# Mutating a minibinder against a bacterial DUF4357 domain

How can a small protein hold on to a surface that water already suits? The target, a bacterial DUF4357 domain-containing protein, offered a site rich in arginines, threonines and asparagines, with scattered nonpolar side chains. Covering such a surface means displacing water from polar groups and giving them acceptable partners in return. Every structure and binding outcome here was computed by a prediction model, and none was measured in an assay.

Target sequence: ITDAEGQVLLGNKPENTDSKVIHFTYSIFEATARAVYKPSDGTWTVIAGSTALNRHMVIMDNGVVLRRRRYLAEGRMRLREDGLLEYVQNIVYNSPTTAAQDIVGGARNGWTSWVDSEGNLARIYKPESPVVKPRPRTKNKVAEQATE

Starting binder, 71 residues: QPIAEGYRFVKEIEYEGYTFEVYKDDDGEILVTVYDDGFYHQLAEDQIYNGEESPFADEQRDVYFLYLESQ

The predicted pose of the binder on its target:
Amino acid sequence: ITDAEGQVLLGNKPENTDSKVIHFTYSIFEATARAVYKPSDGTWTVIAGSTALNRHMVIMDNGVVLRRRRYLAEGRMRLREDGLLEYVQNIVYNSPTTAAQDIVGGARNGWTSWVDSEGNLARIYKPESPVVKPRPRTKNKVAEQATE
Amino acid sequence: QPIAEGYRFVKEIEYEGYTFEVYKDDDGEILVTVYDDGFYHQLAEDQIYNGEESPFADEQRDVYFLYLESQ
Repeated sequence: ITDAEGQVLLGNKPENTDSKVIHFTYSIFEATARAVYKPSDGTWTVIAGSTALNRHMVIMDNGVVLRRRRYLAEGRMRLREDGLLEYVQNIVYNSPTTAAQDIVGGARNGWTSWVDSEGNLARIYKPESPVVKPRPRTKNKVAEQATE
Repeated sequence: QPIAEGYRFVKEIEYEGYTFEVYKDDDGEILVTVYDDGFYHQLAEDQIYNGEESPFADEQRDVYFLYLESQ
């Protein structure tokens, strides 16, 4: 259903308030997923009923394999008769990329995968990257410098 | 083994006995991969900042920041 004028709603006016959420869809091959992004806490919730590709889950990304195995074992996903995986419950992610990877079964940039109701890629809502990032420390326990 | 479409290879980084590969997509998003025992382990920049768990996540994060430092 389009608006009364038949015009595409402009995607350059995202509302960003504390309680605002933005709805996204990601479709790839026969899979279609819906997610709700809440900018105030950075969560991406993939909504129950969404589908994901199972036939592309061949051991290519261990993170996807392990998450999907867990979700299947917990009953949060199920294998449908048509071969797709289905989200039986909402699943919360901290990244649109992790969510998109679980839909496609491989590496994906989620900010360029999810599309809002106006056809915009999620990247127009992406928070600014951290400007100053502390240098990471290798797994040196004393790197904390919790010196006495 | 294929790295997801849209990522292109940048360089290898040797770290803690493994060879890691750094990739970038068209938006400049960095992906760090390592191949071990028949599996690719892929961790994207977005996942690194969000603390995603994986068997090599700590090493992949270290490599990511080593790569950034070298630029």

In the starting model, the binder's first helix lay against target S95, T97, T98, Q101 and W111. Its sheet and loops reached target N62, A107, R108, N109, R123 and K126. Each candidate was made from the running best and compared with it.

## D46Q, P55S and F65Y

With D46Q, P55S and F65Y applied, predicted binding was reduced. Binder D46, in the first helix, had hydrogen-bonded to target S95, T97 and W111. The longer, neutral glutamine kept the W111 bond and packed against S95, but lost T97. Binder S55 grazed target N62, Y65 leaned on target K133, and the pose shifted. The thinner hydrogen-bond network was a plausible cause, though it was not tested alone.

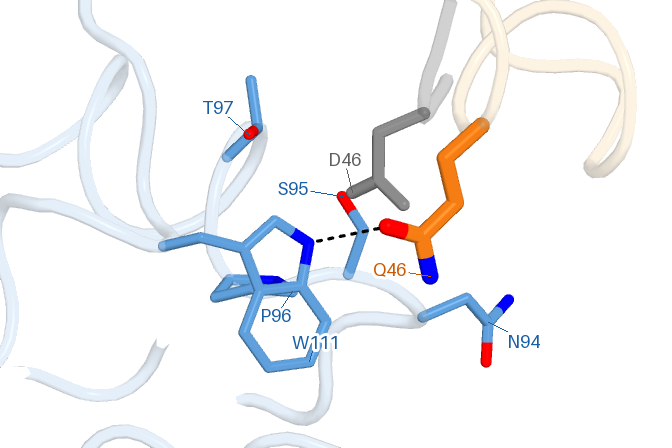
D46Q beside target S95, T97 and W111, with the old side chain gray, the new one orange and target residues blue. Each close-up shows one of several predicted models, with close polar atoms joined by dashes; a bond that most other predictions lack is treated as absent in the text.

## D46M and N50L

Following D46M and N50L, the complex showed severely impaired predicted binding, and no reliable pose emerged. Both positions lay in the first helix, where N50 had rested against target S95. Methionine and leucine cannot reproduce a carboxylate's hydrogen bonds, so the pair may have left the target's hydroxyls without partners.

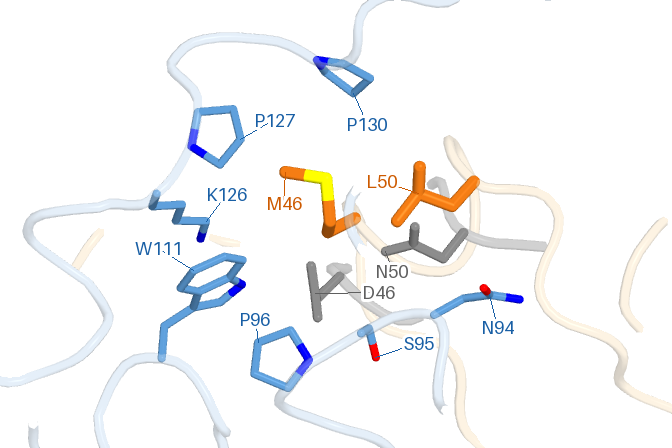
D46M and N50L near target N94, S95 and W111.

## G6E and Y49E

The G6E/Y49E mutant looked like an improvement in the prediction. Binder G6, in a loop, had made no lasting contact, whereas glutamate lay along target R108 and formed a salt bridge with it. In the first helix, E49 packed against target P130, which tyrosine had only brushed. Binder H41 also gained a hydrogen bond to target N62. The new charge pair offered the simplest explanation, though either mutation could have contributed. Both were carried forward.

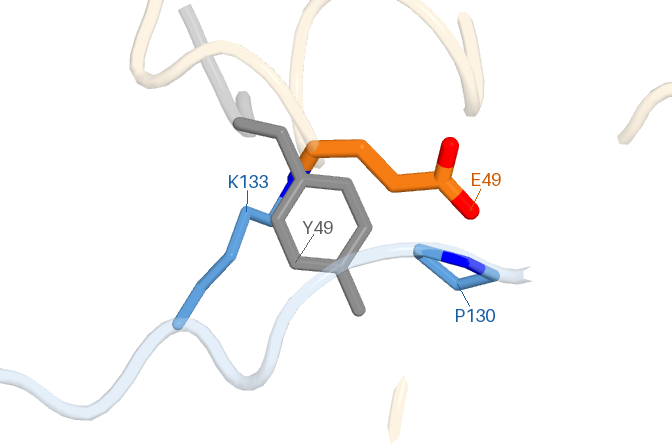
Y49E near target P130 and K133.

## A4L, E29D and F65L

With A4L, E29D and F65L applied, modelled binding was enhanced. On the third strand, binder E29 had packed against target N109, and the shorter aspartate hydrogen-bonded to it. In the second helix, L65 settled onto target V132 and P134, a nonpolar patch where phenylalanine had found no steady hold.

There were losses too. Binder L4 only skimmed target A107, against which alanine had packed. The pose shifted, and binder D27, Y40 and H41 gave up interactions with target T112, I59 and N62, respectively. The gains apparently outweighed these, and all three mutations entered the running best.

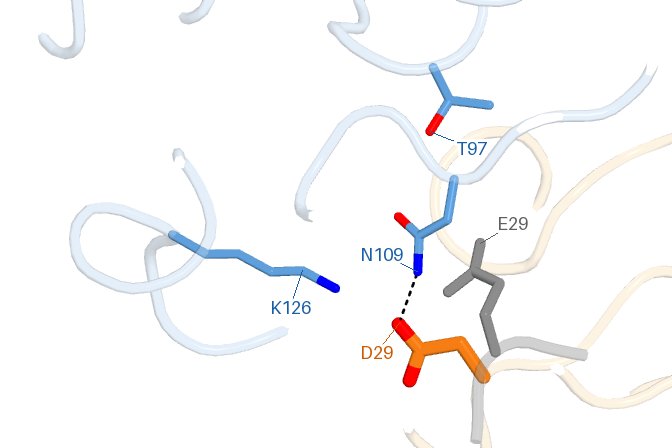
E29D with target T97, N109 and K126.

## Q47K and L65K

Following Q47K and L65K, predicted binding fell sharply and the binder could not be placed with confidence. Binder Q47, in the first helix, had hydrogen-bonded to target T98 and Q101. An amide both donates and accepts hydrogen bonds, while lysine only donates. L65K also put a charge where leucine had met the nonpolar patch. Either mismatch could have been responsible.

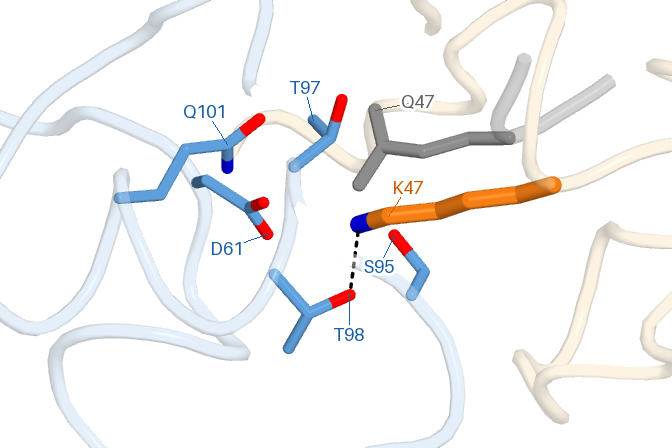
Q47K near target T97, T98 and Q101.

## G51Y and F56D

As modelled, the G51Y/F56D mutant was a large step backward. Binder Y51 hydrogen-bonded to target R67, but the pose moved and neighboring E52 lost its salt bridge to R67 and hydrogen bond to target T98. New salt bridges, from binder E52 to target R135 and binder D29 to target K126, did not compensate. Position 56 had no steady contact in either form. Replacing a flexible glycine or an aromatic residue may have reshaped the loop carrying E52.

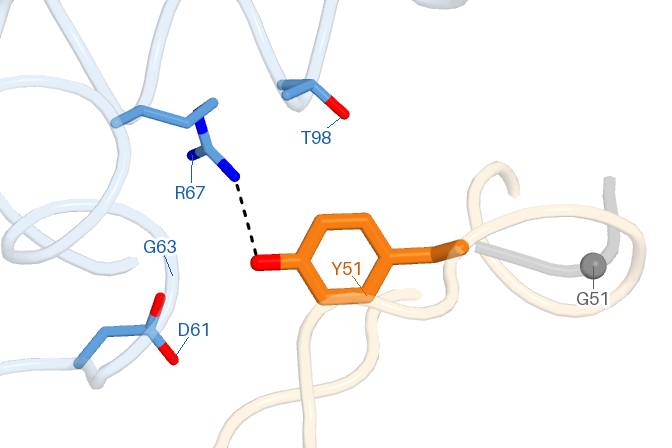
G51Y near target R67 and T98, with the old binder laid onto the new pose.

## Y7H, E49R and E52K

With Y7H, E49R and E52K applied, predicted binding was greatly reduced, leaving no trustworthy pose. Binder Y7 had packed from its loop against target A107 and R108. E49 had hydrogen-bonded to target S129, and E52 had paired with target R67. Reversing two charges against a basic surface probably brought repulsion, and the smaller histidine may have cost packing as well.

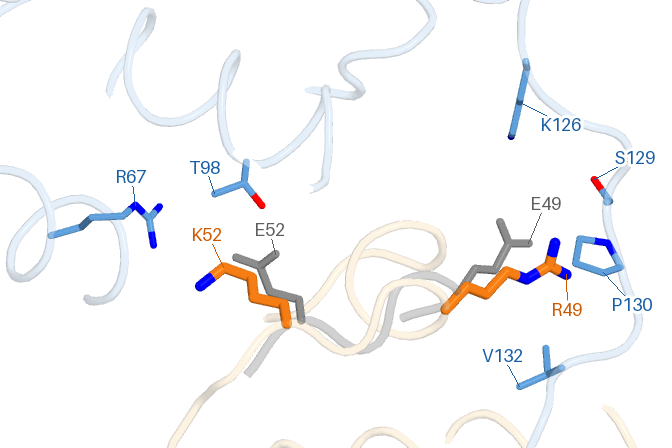
E49R and E52K near target R67, T98, S129 and P130.

## E49L and E52M

Following E49L and E52M, the complex showed impaired binding in the model. Binder L49 traded target S129 and P130 for packing on V132. M52 only grazed target R67 and T98, losing the salt bridge and hydrogen bond. Binder L31 gained contact with target A107, but nonpolar packing seemed a poor substitute for the glutamates' polar interactions.

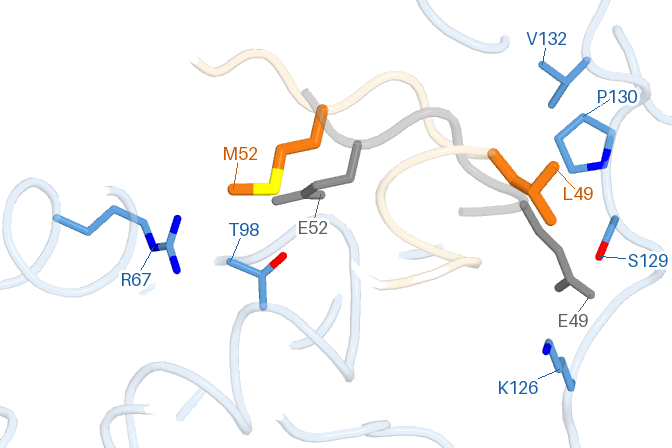
E49L and E52M near target R67, T98, P130 and V132.

## D27E and Y64F

The D27E/Y64F mutant looked like a wash in predicted binding. In its loop, binder E27 preserved the salt bridge to target R123 and added packing on T112. F64, in the second helix, just reached target V131. Either acid seemed able to serve R123, and the running best stayed as it was.

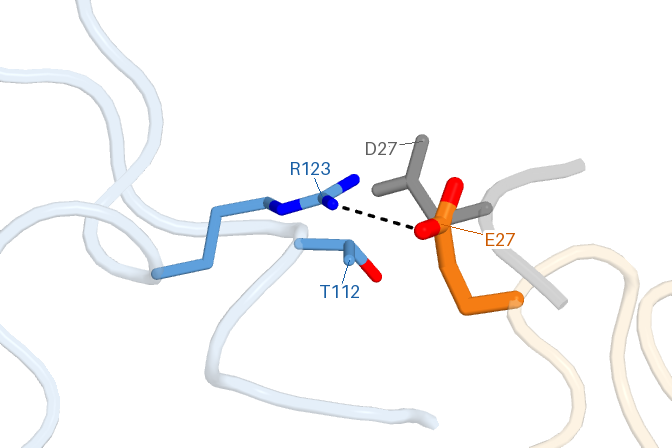
D27E with target T112 and R123.

## Y7D and D46Y

With Y7D and D46Y applied, computed binding dropped steeply and no dependable pose remained. Y7D removed the ring that had rested on target A107 and R108. D46Y put a bulky ring where a compact carboxylate had linked target S95, T97 and W111. Lost packing and crowding were both plausible causes.

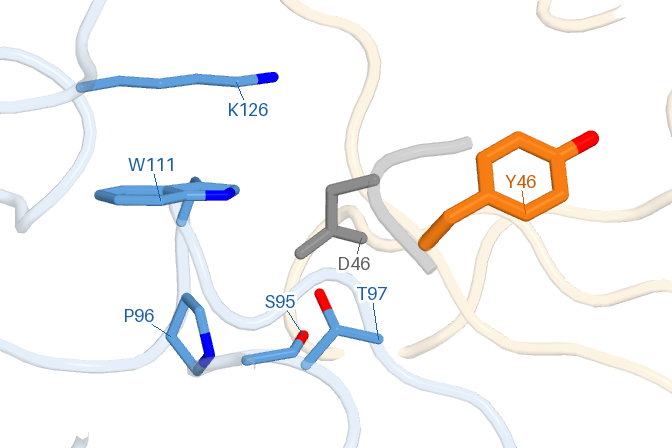
D46Y near target S95, T97 and W111, with the variant laid onto the earlier design's pose.

## H41D, Q42D and F56S

Following H41D, Q42D and F56S, predicted binding was badly impaired and the placement became uncertain. On the fourth strand, binder H41 had packed against target N62, while Q42 had hydrogen-bonded to target D61 and packed on A107. Aspartates here would face an acidic residue and probably be repelled. F56S removed no steady contact, but might have disturbed the binder's own fold.

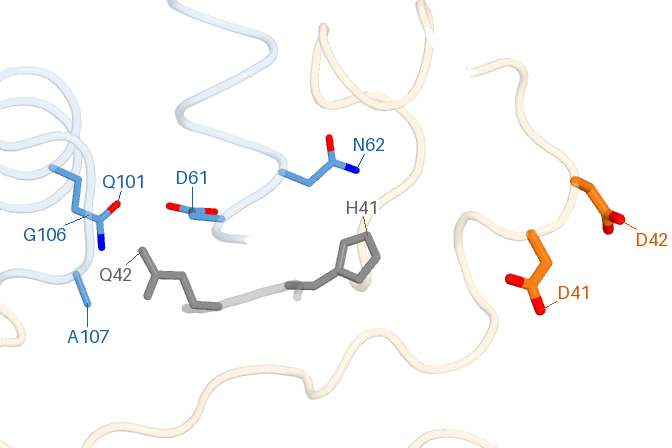
H41D and Q42D near target D61, N62 and A107, with the variant laid onto the earlier design's pose.

## E6D and E16L

In the prediction, the E6D/E16L mutant was a step backward. Binder D6 retained the salt bridge to target R108 but no longer packed against it, and the pose shifted. Loop position 16 made no lasting contact before or after. Glutamate's extra methylene may therefore have mattered, although an indirect effect of L16 could not be excluded.

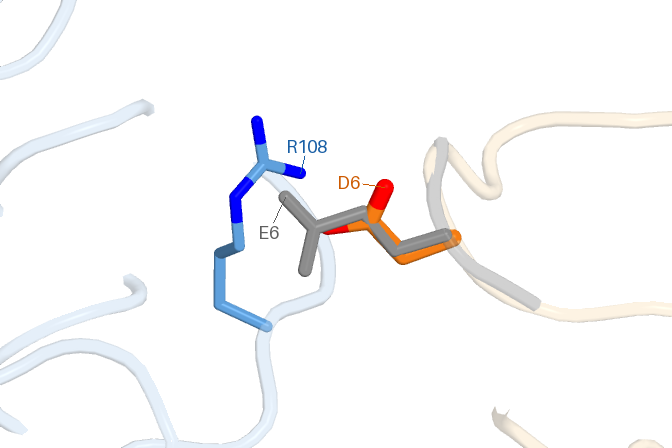
E6D beside target R108.

## E6R and D46H

With E6R and D46H applied, expected binding was much reduced, and the model found no convincing pose. Binder R6 set a positive charge where glutamate had paired with target R108. Histidine, larger than aspartate and usually neutral, was unlikely to reproduce the bonds to target S95, T97 and W111.

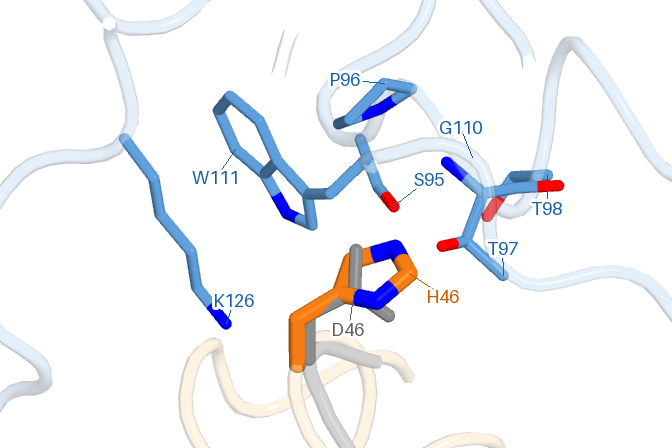
D46H near target S95, T97 and W111, with the variant laid onto the earlier design's pose.

## D46F and E52Q

Following D46F and E52Q, the complex showed far weaker predicted binding, with no reliable arrangement. Phenylalanine could not replace the hydrogen bonds of binder D46, and glutamine lacked the charge that E52 had offered target R67. Every replacement of D46 so far had fared worse, which suggested a need for aspartate, although each had come with other mutations.

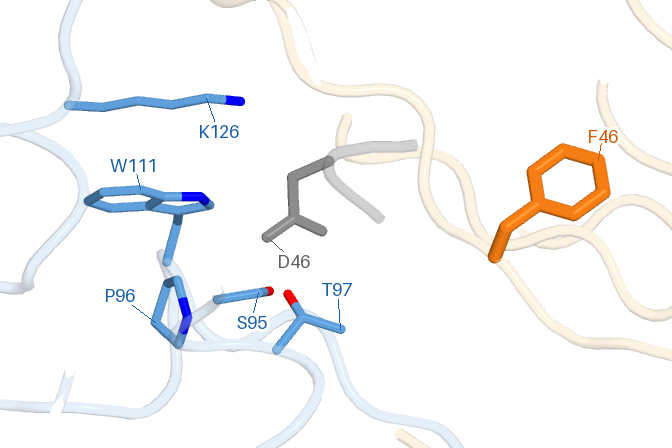
D46F near target S95, T97 and W111, with the variant laid onto the earlier design's pose.

## E5R and D58I

The E5R/D58I mutant looked like a major setback in the model. Binder E5 had formed salt bridges from its loop to target R55 and R108, and D58, in the second helix, had packed against target R137. Neither replacement kept a steady contact, and the pose shifted. Binder D29 gained a salt bridge to target K126 and E49 packed on target V131, but the loss of two acids beside arginines probably counted for more.

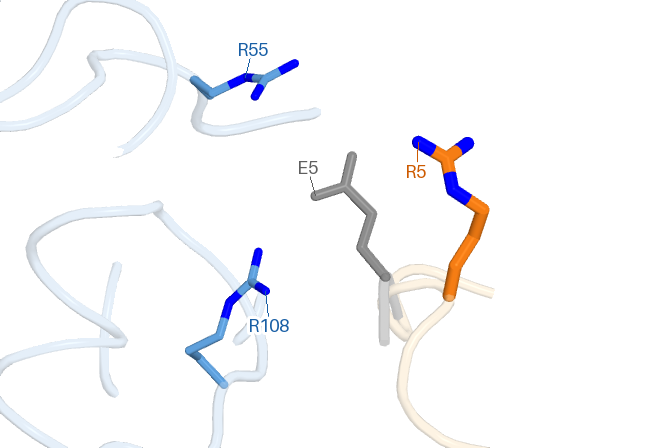
E5R with target R55 and R108.

## E21N and D36Y

With E21N and D36Y applied, predicted binding was enhanced. Neither position, on the binder's second and third strands, made steady contact with the target before or after. Binder Y40 regained its packing on target I59, which hinted at an adjustment of the sheet, but the contacts did not really explain the gain. Both mutations were kept.

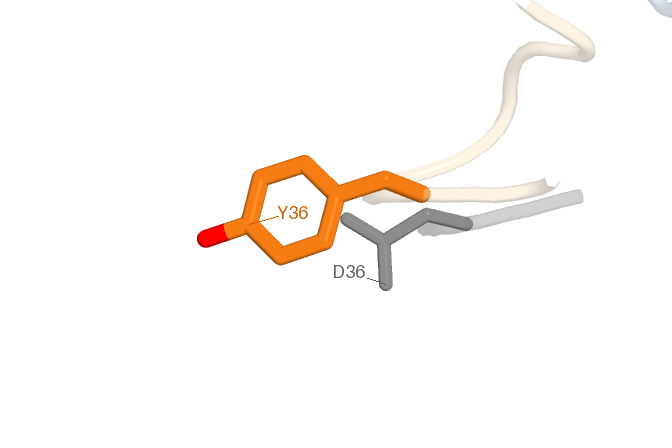
D36Y, with no target residue close enough to be drawn.

## The final design

That candidate was the best overall, carrying A4L, G6E, E21N, E29D, D36Y, Y49E and F65L. Its predicted binding was far better than the starting binder's, and its interface was modelled with confidence.

Final binder: QPILEEYRFVKEIEYEGYTFNVYKDDDGDILVTVYYDGFYHQLAEDQIENGEESPFADEQRDVYLLYLESQ

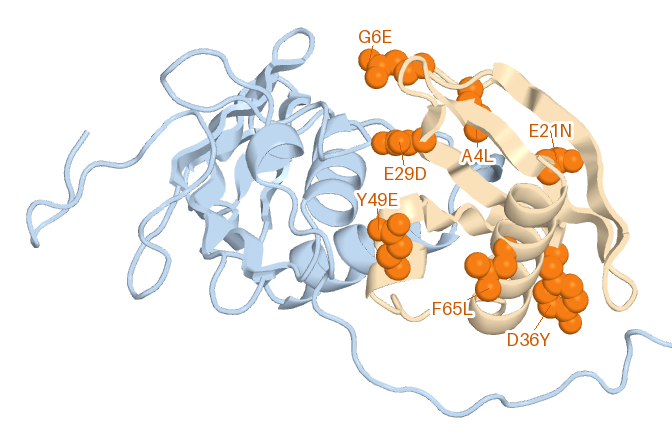
The whole final complex, with the target pale blue, the binder pale orange and the side chains that differ from the start as orange spheres.

## What this target wants from a binder

Because mutations always came in groups, the preferences at individual positions remain inferences. The predictions favor a polar center in the binder's first helix: aspartate at 46 for target S95, T97 and W111, and glutamine at 47 for target T98 and Q101. Nearby, they favor glutamate at 49 and 52, the latter hydrogen-bonding to target T98.

Around that center, they favor acids facing the target's arginines: binder E5 for R55 and R108, E6 for R108, either acid at 27 for R123, and D58 for R135. Binder D25 and D29 supply hydrogen bonds to target N109. Packing comes from binder Y7 on target A107 and R108, and from binder F39, Y40 and H41 on target I59 and N62. Leucine at 65 accompanied a gain, though its nonpolar contacts did not persist in the final model.

The predictions disfavor new positive charges at the interface, bulky or nonpolar replacements for the hydrogen-bonding residues, and changes to binder G51 and F56. They also disfavor acids at binder 41 and 42, where the otherwise basic target presents D61.